# Tuning a minibinder for a bacterial glyoxalase-family protein

The target is a bacterial glyoxalase/fosfomycin resistance/dioxygenase domain-containing protein.

Target sequence: MPNERTYPILPCGNLDESISFYESLGFKRTYRQLRPNPYAVVALEDIQIHLFSFEGFNPADSYGSVIIVVPDPQDLYNAFAAGLRETYGKLPIAGIPRILRPRKKFGTVSGFSIVDPGGNWLRISKLGDTEQEDSAEKAEGLAQVIYVAARLGDAHGNELLALKTLENGLTRYTDAMDIDLAKAYLYRAELAVRTNNLELAQSSLAAALSLTFTEEEKAAILDELAHVTSLVNQK

Starting binder: GRRRIRVILATLRMRARVGDRPVPQVYEGEVEPGAELDPDELVRILLASATLNAARRGLKVDFIPDEPPEVEETEAEVEEE

Computed backbone of the complex, before any changes:
């Protein structure tokens, strides 16, 4: 029975800042060294991450990236988000560090992403997920625009291009269903918070709340609405 | 105020080969109380740190451990609260 393990070693600019961030997520520091070079180990269940720092490292330049496959990304996200809110007073969703919520794709539960203080991406994926199963049959119109915008904003970290994509879609698909409009407005509000545009965040949330839904539609977006409302209010 | 905390230090002595001459190296860090790191795991952690440090400096390291890591408890003072 194989028993191989791989532990990523990720850079950071300030070792103790990165240790504190991972501790906020629920990791435990098992080892910390300053001499001769800064180095640390943090662990959570089967996840073990090594950290090192050096003078002159710029987190914005990091290409560090790790995929972490877990059974339940939503449960892990909830724990991480709770710890970050407790430590920092609000959920960091822009800049370095940040956490981005899980987004449901048609027919699948998606993962989520963290950018740690070293600028490294932790991409959490669900165990057993099949990525291409629904891509070719994806919805058309505004729903597809939302999907593309979310990839740009959440997976690639390009909030401004995601906003532009979403605005173009909202202008183009004037006959979209209210549920798709609500999802677009909610994501625009989230992107507006991430880009420090409070007026757009508030107007986008208000636009989403102005729409009417069936009971099924209300249930489908309830969690997203609560999350975005919390983000708009935490500023 | 001040309070005293227990600090667990792990020290690994090894030789790094630079050319034909071994160069002594000492790596030292704090082990979290209750982490239960056994000696083999400590060697792996300390070696990973040493190997990365050598690589950043352009050095090939032939790791030569001299003895098992030493682990000792000590006390330190920290500012209260």
């Amino acid at each position: 029975m194989p028993n191989e393990r791989t532990y990523p070693i990720l850079p950071c600019g300030n070792l103790d800042e990165s240790i504190s961030f991972y501790e906020s997520l629920g990791f435990k520091r098992t080892y910390r060294q300053l001499r001769p070079n800064p180095y640390a180990v943090v662990a959570l269940e089967d996840i073990q991450i090594h950290l090192f720092s050096f003078e002159g490292f710029n987190p914005a330049d990091s290409y560090g990236s790790v995929i972490i496959v877990v059974p339940d990304p939503q449960d892990l996200y909830n724990a991480f988000a709770a710890g970050l809110r407790e430590t920092y007073g609000k959920l960091p969703i822009a800049g370095i560090p940040r956490i981005l919520r899980p987004r449901k794709k048609f027919g699948t539960v998606s993962g989520f992403s963290i950018v740690d203080p070293g600028g490294n991406w932790l991409r959490i994926s669900k165990l057993g997920d099949t990525e291409q199963e629904d891509s070719a049959e994806k919805a058309e119109g505004l729903a597809q625009v939302i999907y593309v915008a979310a990839r740009l904003g959440d997976a690639h970290g390009n909030e401004l291009l995601a906003l532009k994509t979403l605005e173009n879609g909202l202008t183009r698909y004037t006959d979209a269903m209210d549920i798709d409009l609500a999802k677009a407005y909610l994501y625009r509000a989230e992107l507006a918070v991430r880009t420090n545009n409070l007026e757009l965040a508030q107007s986008s949330l208000a636009a989403a709340l102005s729409l009417t839904f069936t009971e099924e539609e209300k249930a489908a977006i309830l969690d997203e609405l609560a999350h975005v409302t919390s983000l708009v209010n935490q500023k | 105020g001040r309070r005293r905390i227990r600090v667990i230090l792990a020290t690994l002595r090894m030789r790094a080969r630079v050319g034909d001459r071994p160069v002594p190296q000492v790596y030292e860090g704090e082990v979290e109380p209750g982490a239960e790191l056994d000696p083999d795991e400590l060697v792996r952690i300390l070696l990973a740190s040493a190997t990365l440090n050598a690589a950043r400096r352009g050095l090939k390291v032939d790791f030569i451990p001299d003895e098992p890591p030493e682990v000792e408890e000590t006390e330190a003072e920290v500012e209260e609260e």

Every structure here, and every gain or loss in binding, is computed rather than measured.

## Step 1: Glu28Leu

Problem: Is the Glu28Leu variant predicted to retain less affinity than the starting design?

Solution: Yes, far less. Glu28, on the binder's second strand, forms a salt bridge with the target's Arg35. With leucine there, the binder cannot be placed reliably. A greasy, uncharged side chain may be a poor neighbor for the arginine in this starting arrangement. The starting design remains the current lead.

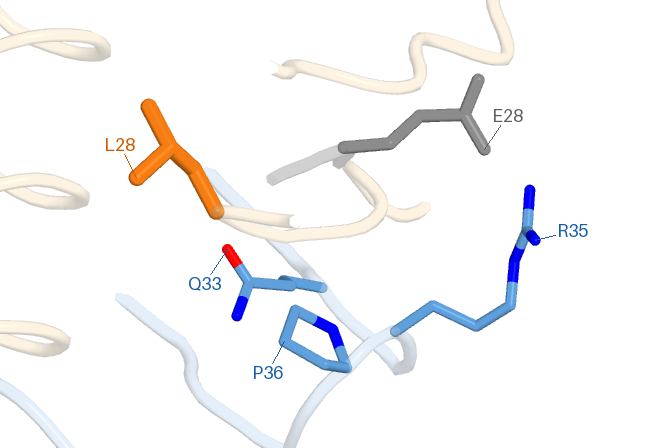
Glu28Leu near the target's Gln33, Arg35 and Pro36, with the old side chain gray, the new one orange and target residues blue. Only one of the repeated predictions is pictured each time, with dashes for its possible hydrogen bonds; the text follows the consensus of the predictions, so the two can differ.

## Step 2: Glu32Ser/Ser49Phe

Problem: Does Glu32Ser/Ser49Phe improve or worsen predicted binding?

Solution: It worsens it sharply. The binder's Glu32, in a loop, makes a salt bridge with the target's Arg29 and pairs backbones with Thr30. Ser49, on the binder's first helix, hydrogen-bonds to the target's Gln33 and Asn37 and rests against Tyr39. The variant has no dependable binding position. Either the lost charge or the bulky ring could be responsible, and both swaps are dropped.

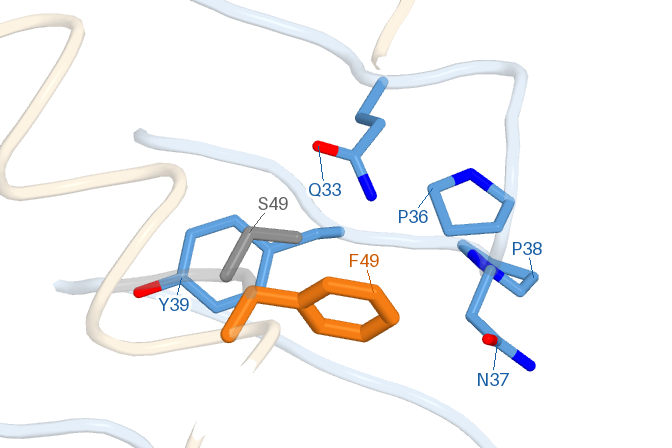
Ser49Phe beside the target's Gln33, Asn37 and Tyr39.

## Step 3: Tyr27Ile/Glu28Lys

Problem: What does Tyr27Ile/Glu28Lys, on the second strand, do to the binder's predicted affinity?

Solution: It raises it greatly. Ile27 leans on the target's Pro36, as the tyrosine did, while Lys28 gives up the salt bridge and only grazes Arg35 and Pro36.

The larger change is that the binder moves. Its Glu30 leaves the target's Arg32 to pair backbones with Leu34 and Arg35. Backbone bonds from the binder's Gly29 and Glu32 to the target's Tyr31 and Thr30 also disappear. The new strand alignment plausibly explains the gain, though this step cannot divide the credit between the swaps. This variant becomes the current lead.

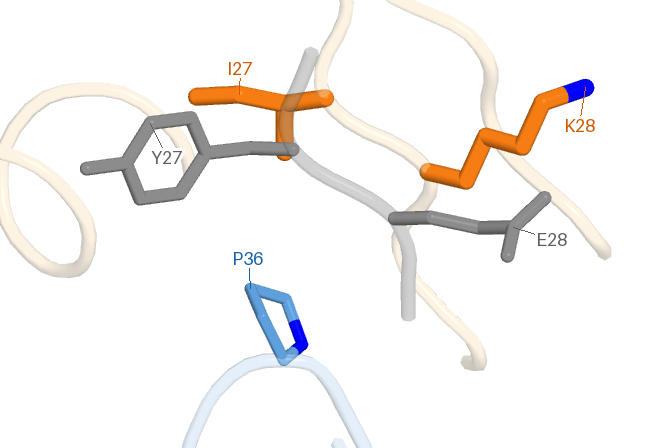
Tyr27Ile/Glu28Lys next to the target's Pro36.

## Step 4: Lys28Glu

Problem: Good or bad for predicted binding: Lys28Glu?

Solution: Bad. One might expect the old salt bridge to return, but glutamate, like lysine, merely brushes the target's Arg35 and Pro36. Meanwhile, the binder's Ile27 loses Pro36, and Glu77, on its fourth strand, loses a backbone hydrogen bond to Arg35. Lysine seems to help indirectly, and it stays.

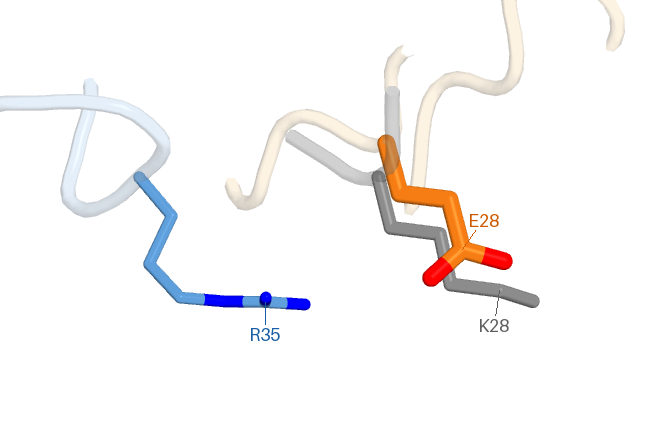
Lys28Glu near the target's Arg35.

## Step 5: Glu30Ile/Ile45Ala

Problem: How does Glu30Ile/Ile45Ala compare with the current lead?

Solution: It probably underperforms it by a wide margin. Besides pairing backbones, the binder's Glu30 forms a salt bridge with the target's Arg35. Ile45, on the helix, nestles against the target's Tyr31, Tyr39 and His50. Isoleucine cannot make that salt bridge, and alanine offers those rings much less surface. Either loss might explain why no trustworthy complex emerges, and neither swap is kept.

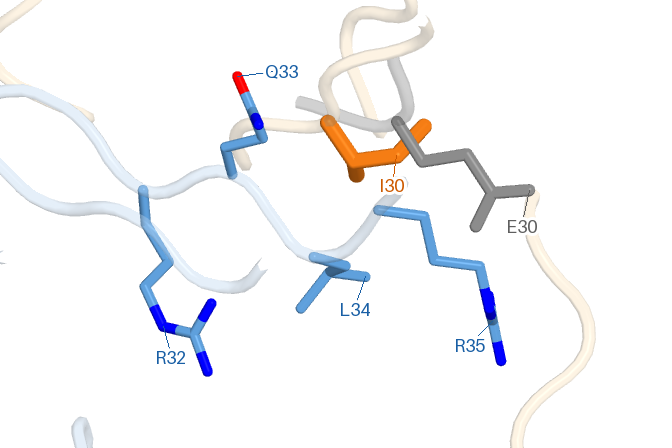
Glu30Ile alongside the target's Arg32, Gln33, Leu34 and Arg35.

## Step 6: Ile27Arg/Asn53Asp

Problem: Does the Ile27Arg/Asn53Asp variant retain less predicted affinity than the current lead?

Solution: Yes, much less. The binder's Ile27 covers the target's Pro36, and Asn53, on the helix, lies against Asn37 in the same target loop. The swaps put a charge at each of these neutral contacts, and the binder's placement becomes uncertain. The pair is discarded, with the blame unresolved.

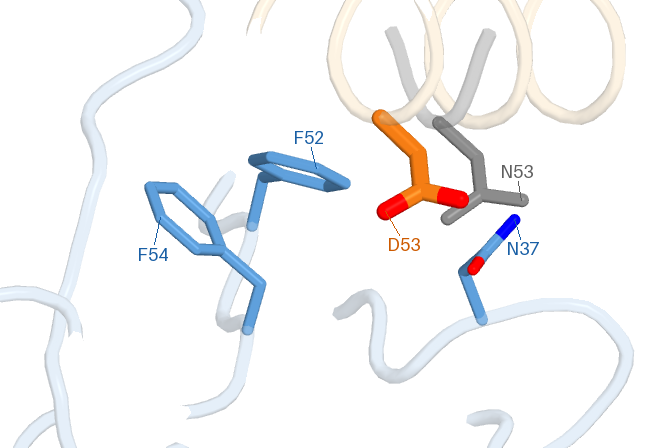
Asn53Asp near the target's Asn37, Phe52 and Phe54.

## Step 7: Ile27Arg

Problem: Does Ile27Arg alone improve or worsen modelled binding?

Solution: It worsens it severely. Again there is no reliable fit, so arginine is enough to cause a loss like the previous one. The nonpolar ring of the target's Pro36 probably favors a compact hydrocarbon partner over a long, flexible, charged one. Ile27 stays.

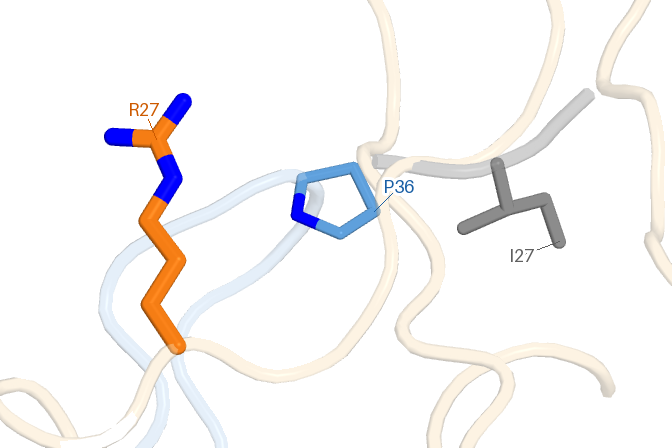
Ile27Arg beside the target's Pro36.

## Step 8: Leu46Tyr/Arg56Met

Problem: What does Leu46Tyr/Arg56Met, both on the helix, do to predicted affinity?

Solution: It lowers it substantially. The binder's Leu46 only skims the target's Tyr31 and Gln33, whereas Tyr46 reaches Pro36. Met56 lies against the target's Phe54, as arginine did, but without a positive charge to offer the ring.

The binder also shifts. Its Glu30 abandons the target's Leu34 and Arg35 for Arg32, and its Glu32 returns to Thr30. This resembles the starting alignment, which may cost more than the new contact earns. Both swaps are dropped.

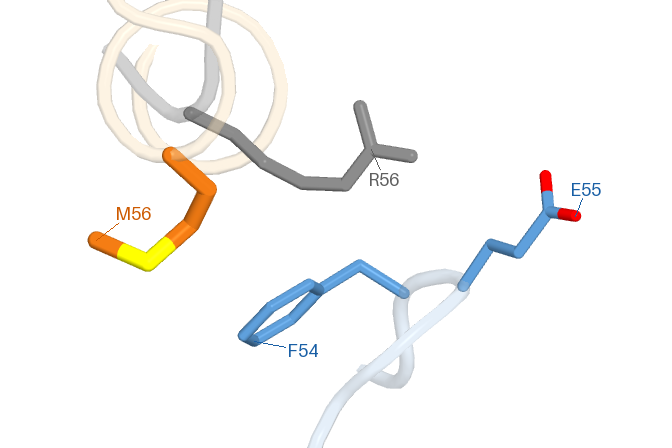
Arg56Met near the target's Phe54 and Glu55.

## Step 9: Ser49His/Arg56Leu

Problem: Good or bad for computed binding: Ser49His/Arg56Leu?

Solution: Very bad. In the current lead, the binder's Ser49 hydrogen-bonds to the target's Gln33, and Arg56 lies against Phe54. The variant finds no convincing placement. Histidine can form hydrogen bonds but may be too big here, while leucine lacks arginine's reach and charge. Either could matter, and neither is kept.

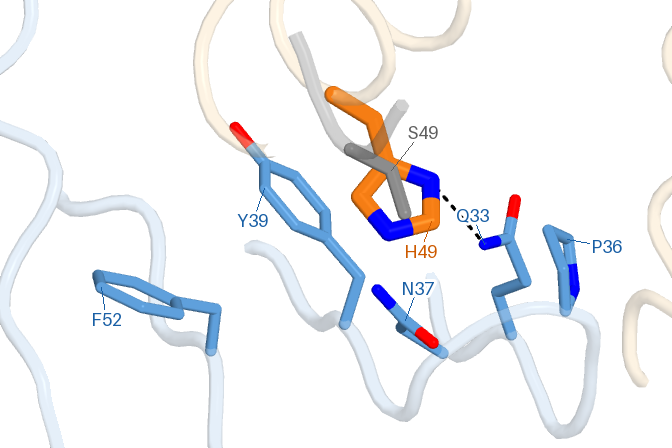
Ser49His among the target's Gln33, Asn37, Tyr39 and Phe52.

## Step 10: Leu52Val

Problem: How does Leu52Val, on the helix, measure up against the current lead?

Solution: It probably outperforms it. The binder's Leu52 touches the target's Ile9 and Phe52, and the smaller valine keeps both while adding Tyr39. Elsewhere, the binder's Ile45 gains the target's Val41 and Ser49 gains a backbone hydrogen bond to Asn37, although Leu42 loses Tyr31.

A shorter hydrophobic side chain may let the helix settle more snugly. This variant becomes the current lead, carrying Ile27, Lys28 and Val52.

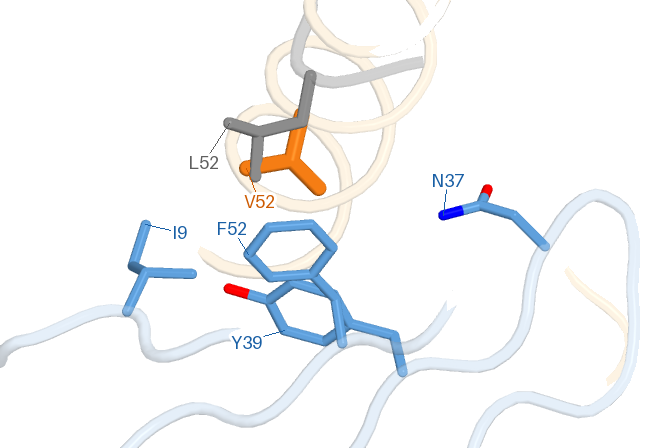
Leu52Val with the target's Ile9, Asn37, Tyr39 and Phe52.

## Step 11: Ile27Arg/Asn53Asp

Problem: With Val52 in place, is Ile27Arg/Asn53Asp expected to retain less affinity than the current lead?

Solution: Yes, far less. The binder's Ile27 and Asn53 still meet the target's Pro36 and Asn37 in the lead, and charging both again leaves the complex poorly defined. The revised helix does not rescue the pair, which is set aside.

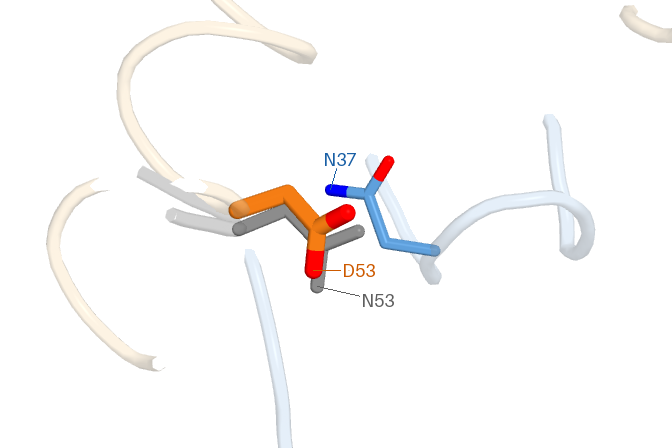
Asn53Asp beside the target's Asn37.

## Step 12: Ile27Arg/Lys28Glu

Problem: Does Ile27Arg/Lys28Glu improve or worsen predicted binding?

Solution: It worsens it greatly. Arg27 keeps the contact with the target's Pro36 and adds Gln33, while Glu28 pairs backbones with Arg35, which lysine only grazed. But the binder slides. Its Glu30 trades the target's Leu34 and Arg35 for backbone pairing with Arg32 and salt bridges to Arg29 and Arg32. These attractive-looking bonds apparently cannot make up for the changed alignment, so the lead stands.

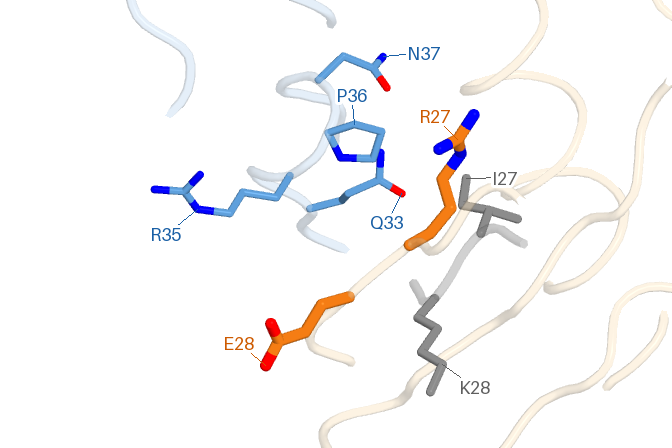
Ile27Arg/Lys28Glu near the target's Gln33, Arg35 and Pro36.

## Step 13: Ile27Arg

Problem: What does Ile27Arg alone do to predicted affinity in the Val52 design?

Solution: It lowers it steeply. With isoleucine no longer against the target's Pro36, the binder has no well-defined position. This echoes step 7 and supports the idea that the proline suits a nonpolar neighbor. Isoleucine is retained.

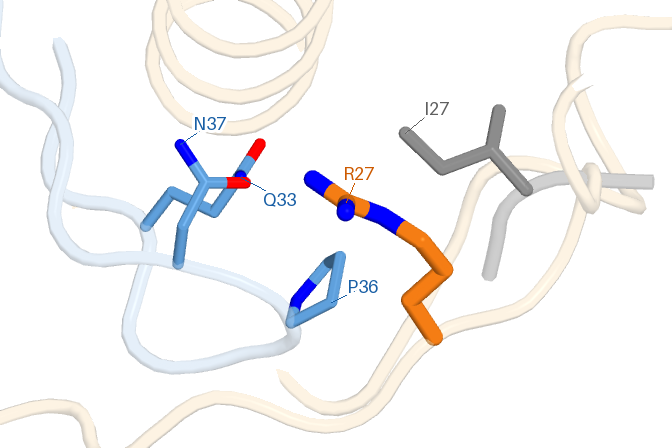
Ile27Arg near the target's Gln33, Pro36 and Asn37.

## Step 14: Lys28Glu

Problem: Good or bad for modelled binding: Lys28Glu in the Val52 design?

Solution: Bad. Lysine's faint contacts with the target's Arg35 and Pro36 give way to faint ones with Tyr31, Gln33 and Arg35. The binder shifts, its Glu30 leaving Leu34 and Arg35 for the target's Arg32, and its Glu32 pairing with Thr30. Lys28 may help hold the strand in place, though its own contacts do not show how. It stays.

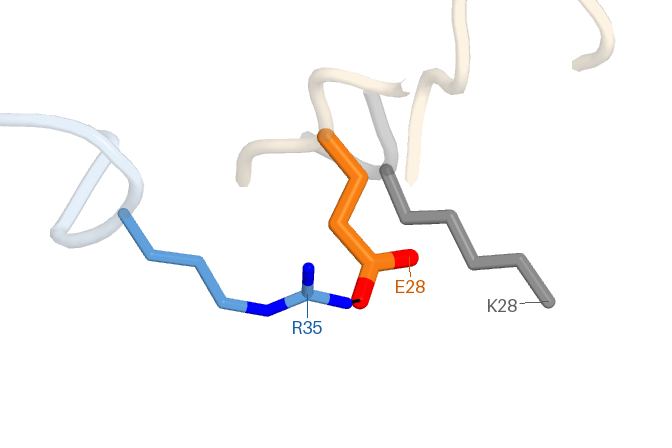
Lys28Glu close to the target's Arg35.

## Step 15: Ser49Leu

Problem: How does Ser49Leu fare against the current lead?

Solution: It probably falls far short. The binder's Ser49 hydrogen-bonds to the target's Gln33, makes a backbone hydrogen bond to Asn37 and sits against Tyr39. Leucine removes the hydroxyl and adds bulk, and no credible complex results. Crowding would fit the phenylalanine and histidine variants too, though only leucine is tested alone. Serine stays.

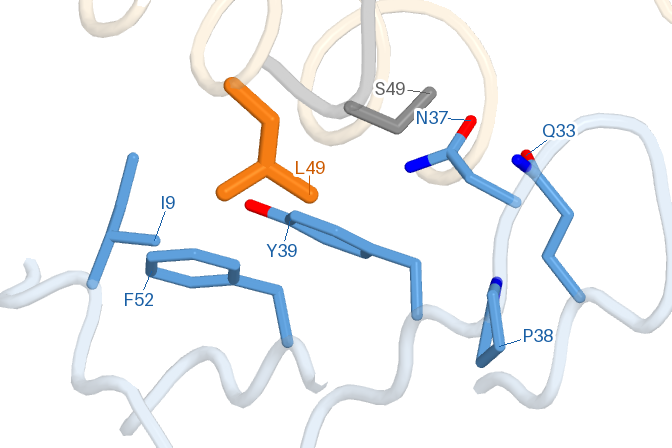
Ser49Leu among the target's Ile9, Gln33, Asn37, Tyr39 and Phe52.

## Step 16: Ile27Arg/Arg56Gln

Problem: Is the Ile27Arg/Arg56Gln variant predicted to retain less affinity than the current lead?

Solution: Yes, much less. The swaps alter the binder's contacts with the target's Pro36 and Phe54, and its position becomes unclear. Glutamine loses arginine's potential attraction to an aromatic ring, but Ile27Arg is so damaging alone that this says little about position 56. Neither swap is kept.

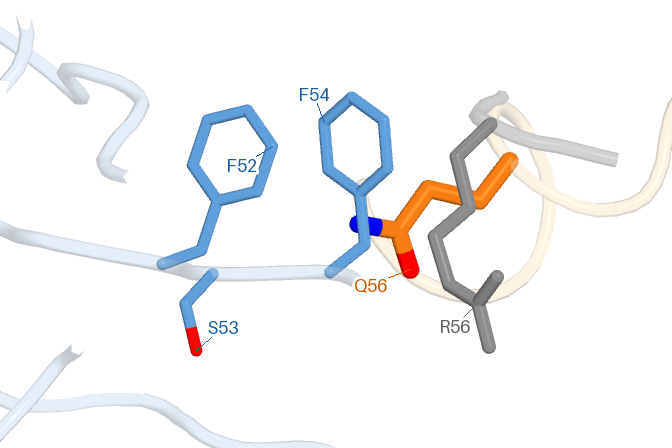
Arg56Gln near the target's Phe52, Ser53 and Phe54.

## Step 17: Lys28Glu/Asn53Asp

Problem: Does Lys28Glu/Asn53Asp improve or worsen predicted binding?

Solution: It worsens it sharply. Glu28 makes only glancing contact with the target's Tyr31, Gln33 and Arg35, and Asp53 touches Asn37 as asparagine did. The binder's Glu30 again exchanges Leu34 and Arg35 for the target's Arg32. The drop is larger than with Lys28Glu alone, suggesting that aspartate adds a cost, perhaps from holding a charge against a neutral partner. The lead is unchanged.

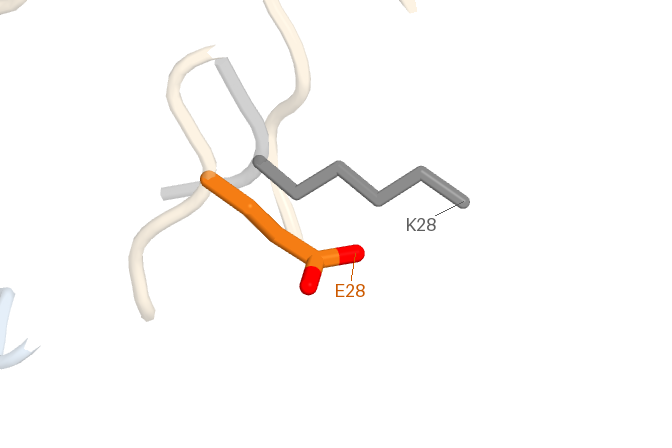
Close-up of Lys28Glu, with no target residue near enough to be drawn.

## The overall best design

The best design comes from step 10 and carries Tyr27Ile/Glu28Lys/Leu52Val. It is predicted to bind far better than the starting design, with a confidently modelled interface.

Final sequence: GRRRIRVILATLRMRARVGDRPVPQVIKGEVEPGAELDPDELVRILLASATVNAARRGLKVDFIPDEPPEVEETEAEVEEE

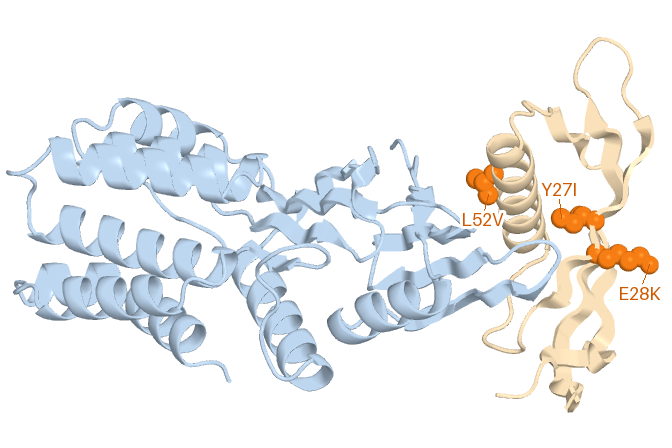
The final complex, with the target pale blue, the binder pale orange and side chains that differ from the start as orange spheres.

## What this target wants from a binder

The predictions favor a strand aligned so that the binder's Glu30 pairs backbones with the target's Leu34 and Arg35, and forms a salt bridge to Arg35. Position 27 suits a compact hydrophobic residue against Pro36, and position 28 prefers lysine to glutamate despite little direct contact. The binder's acidic Glu32 meets the target's Arg29 and Arg32, its nonpolar Val31 and Leu37 cover Tyr31, and its Glu77 adds a backbone bond to Arg35.

On the helix, the predictions favor a small, polar serine at 49, by the target's Gln33 and Asn37, and a short hydrophobic valine at 52, against Ile9, Tyr39 and Phe52. Hydrophobic Ile45, neutral Asn53 and the long Arg56 meet the target's Tyr31, Asn37 and Phe54 respectively. They look worth keeping, although none is swapped alone.

The computed results argue against arginine at 27, glutamate at 28, bulk at 49 and probably aspartate at 53. They also disfavor swaps that send the binder's Glu30 back to the target's Arg32, even when new salt bridges appear.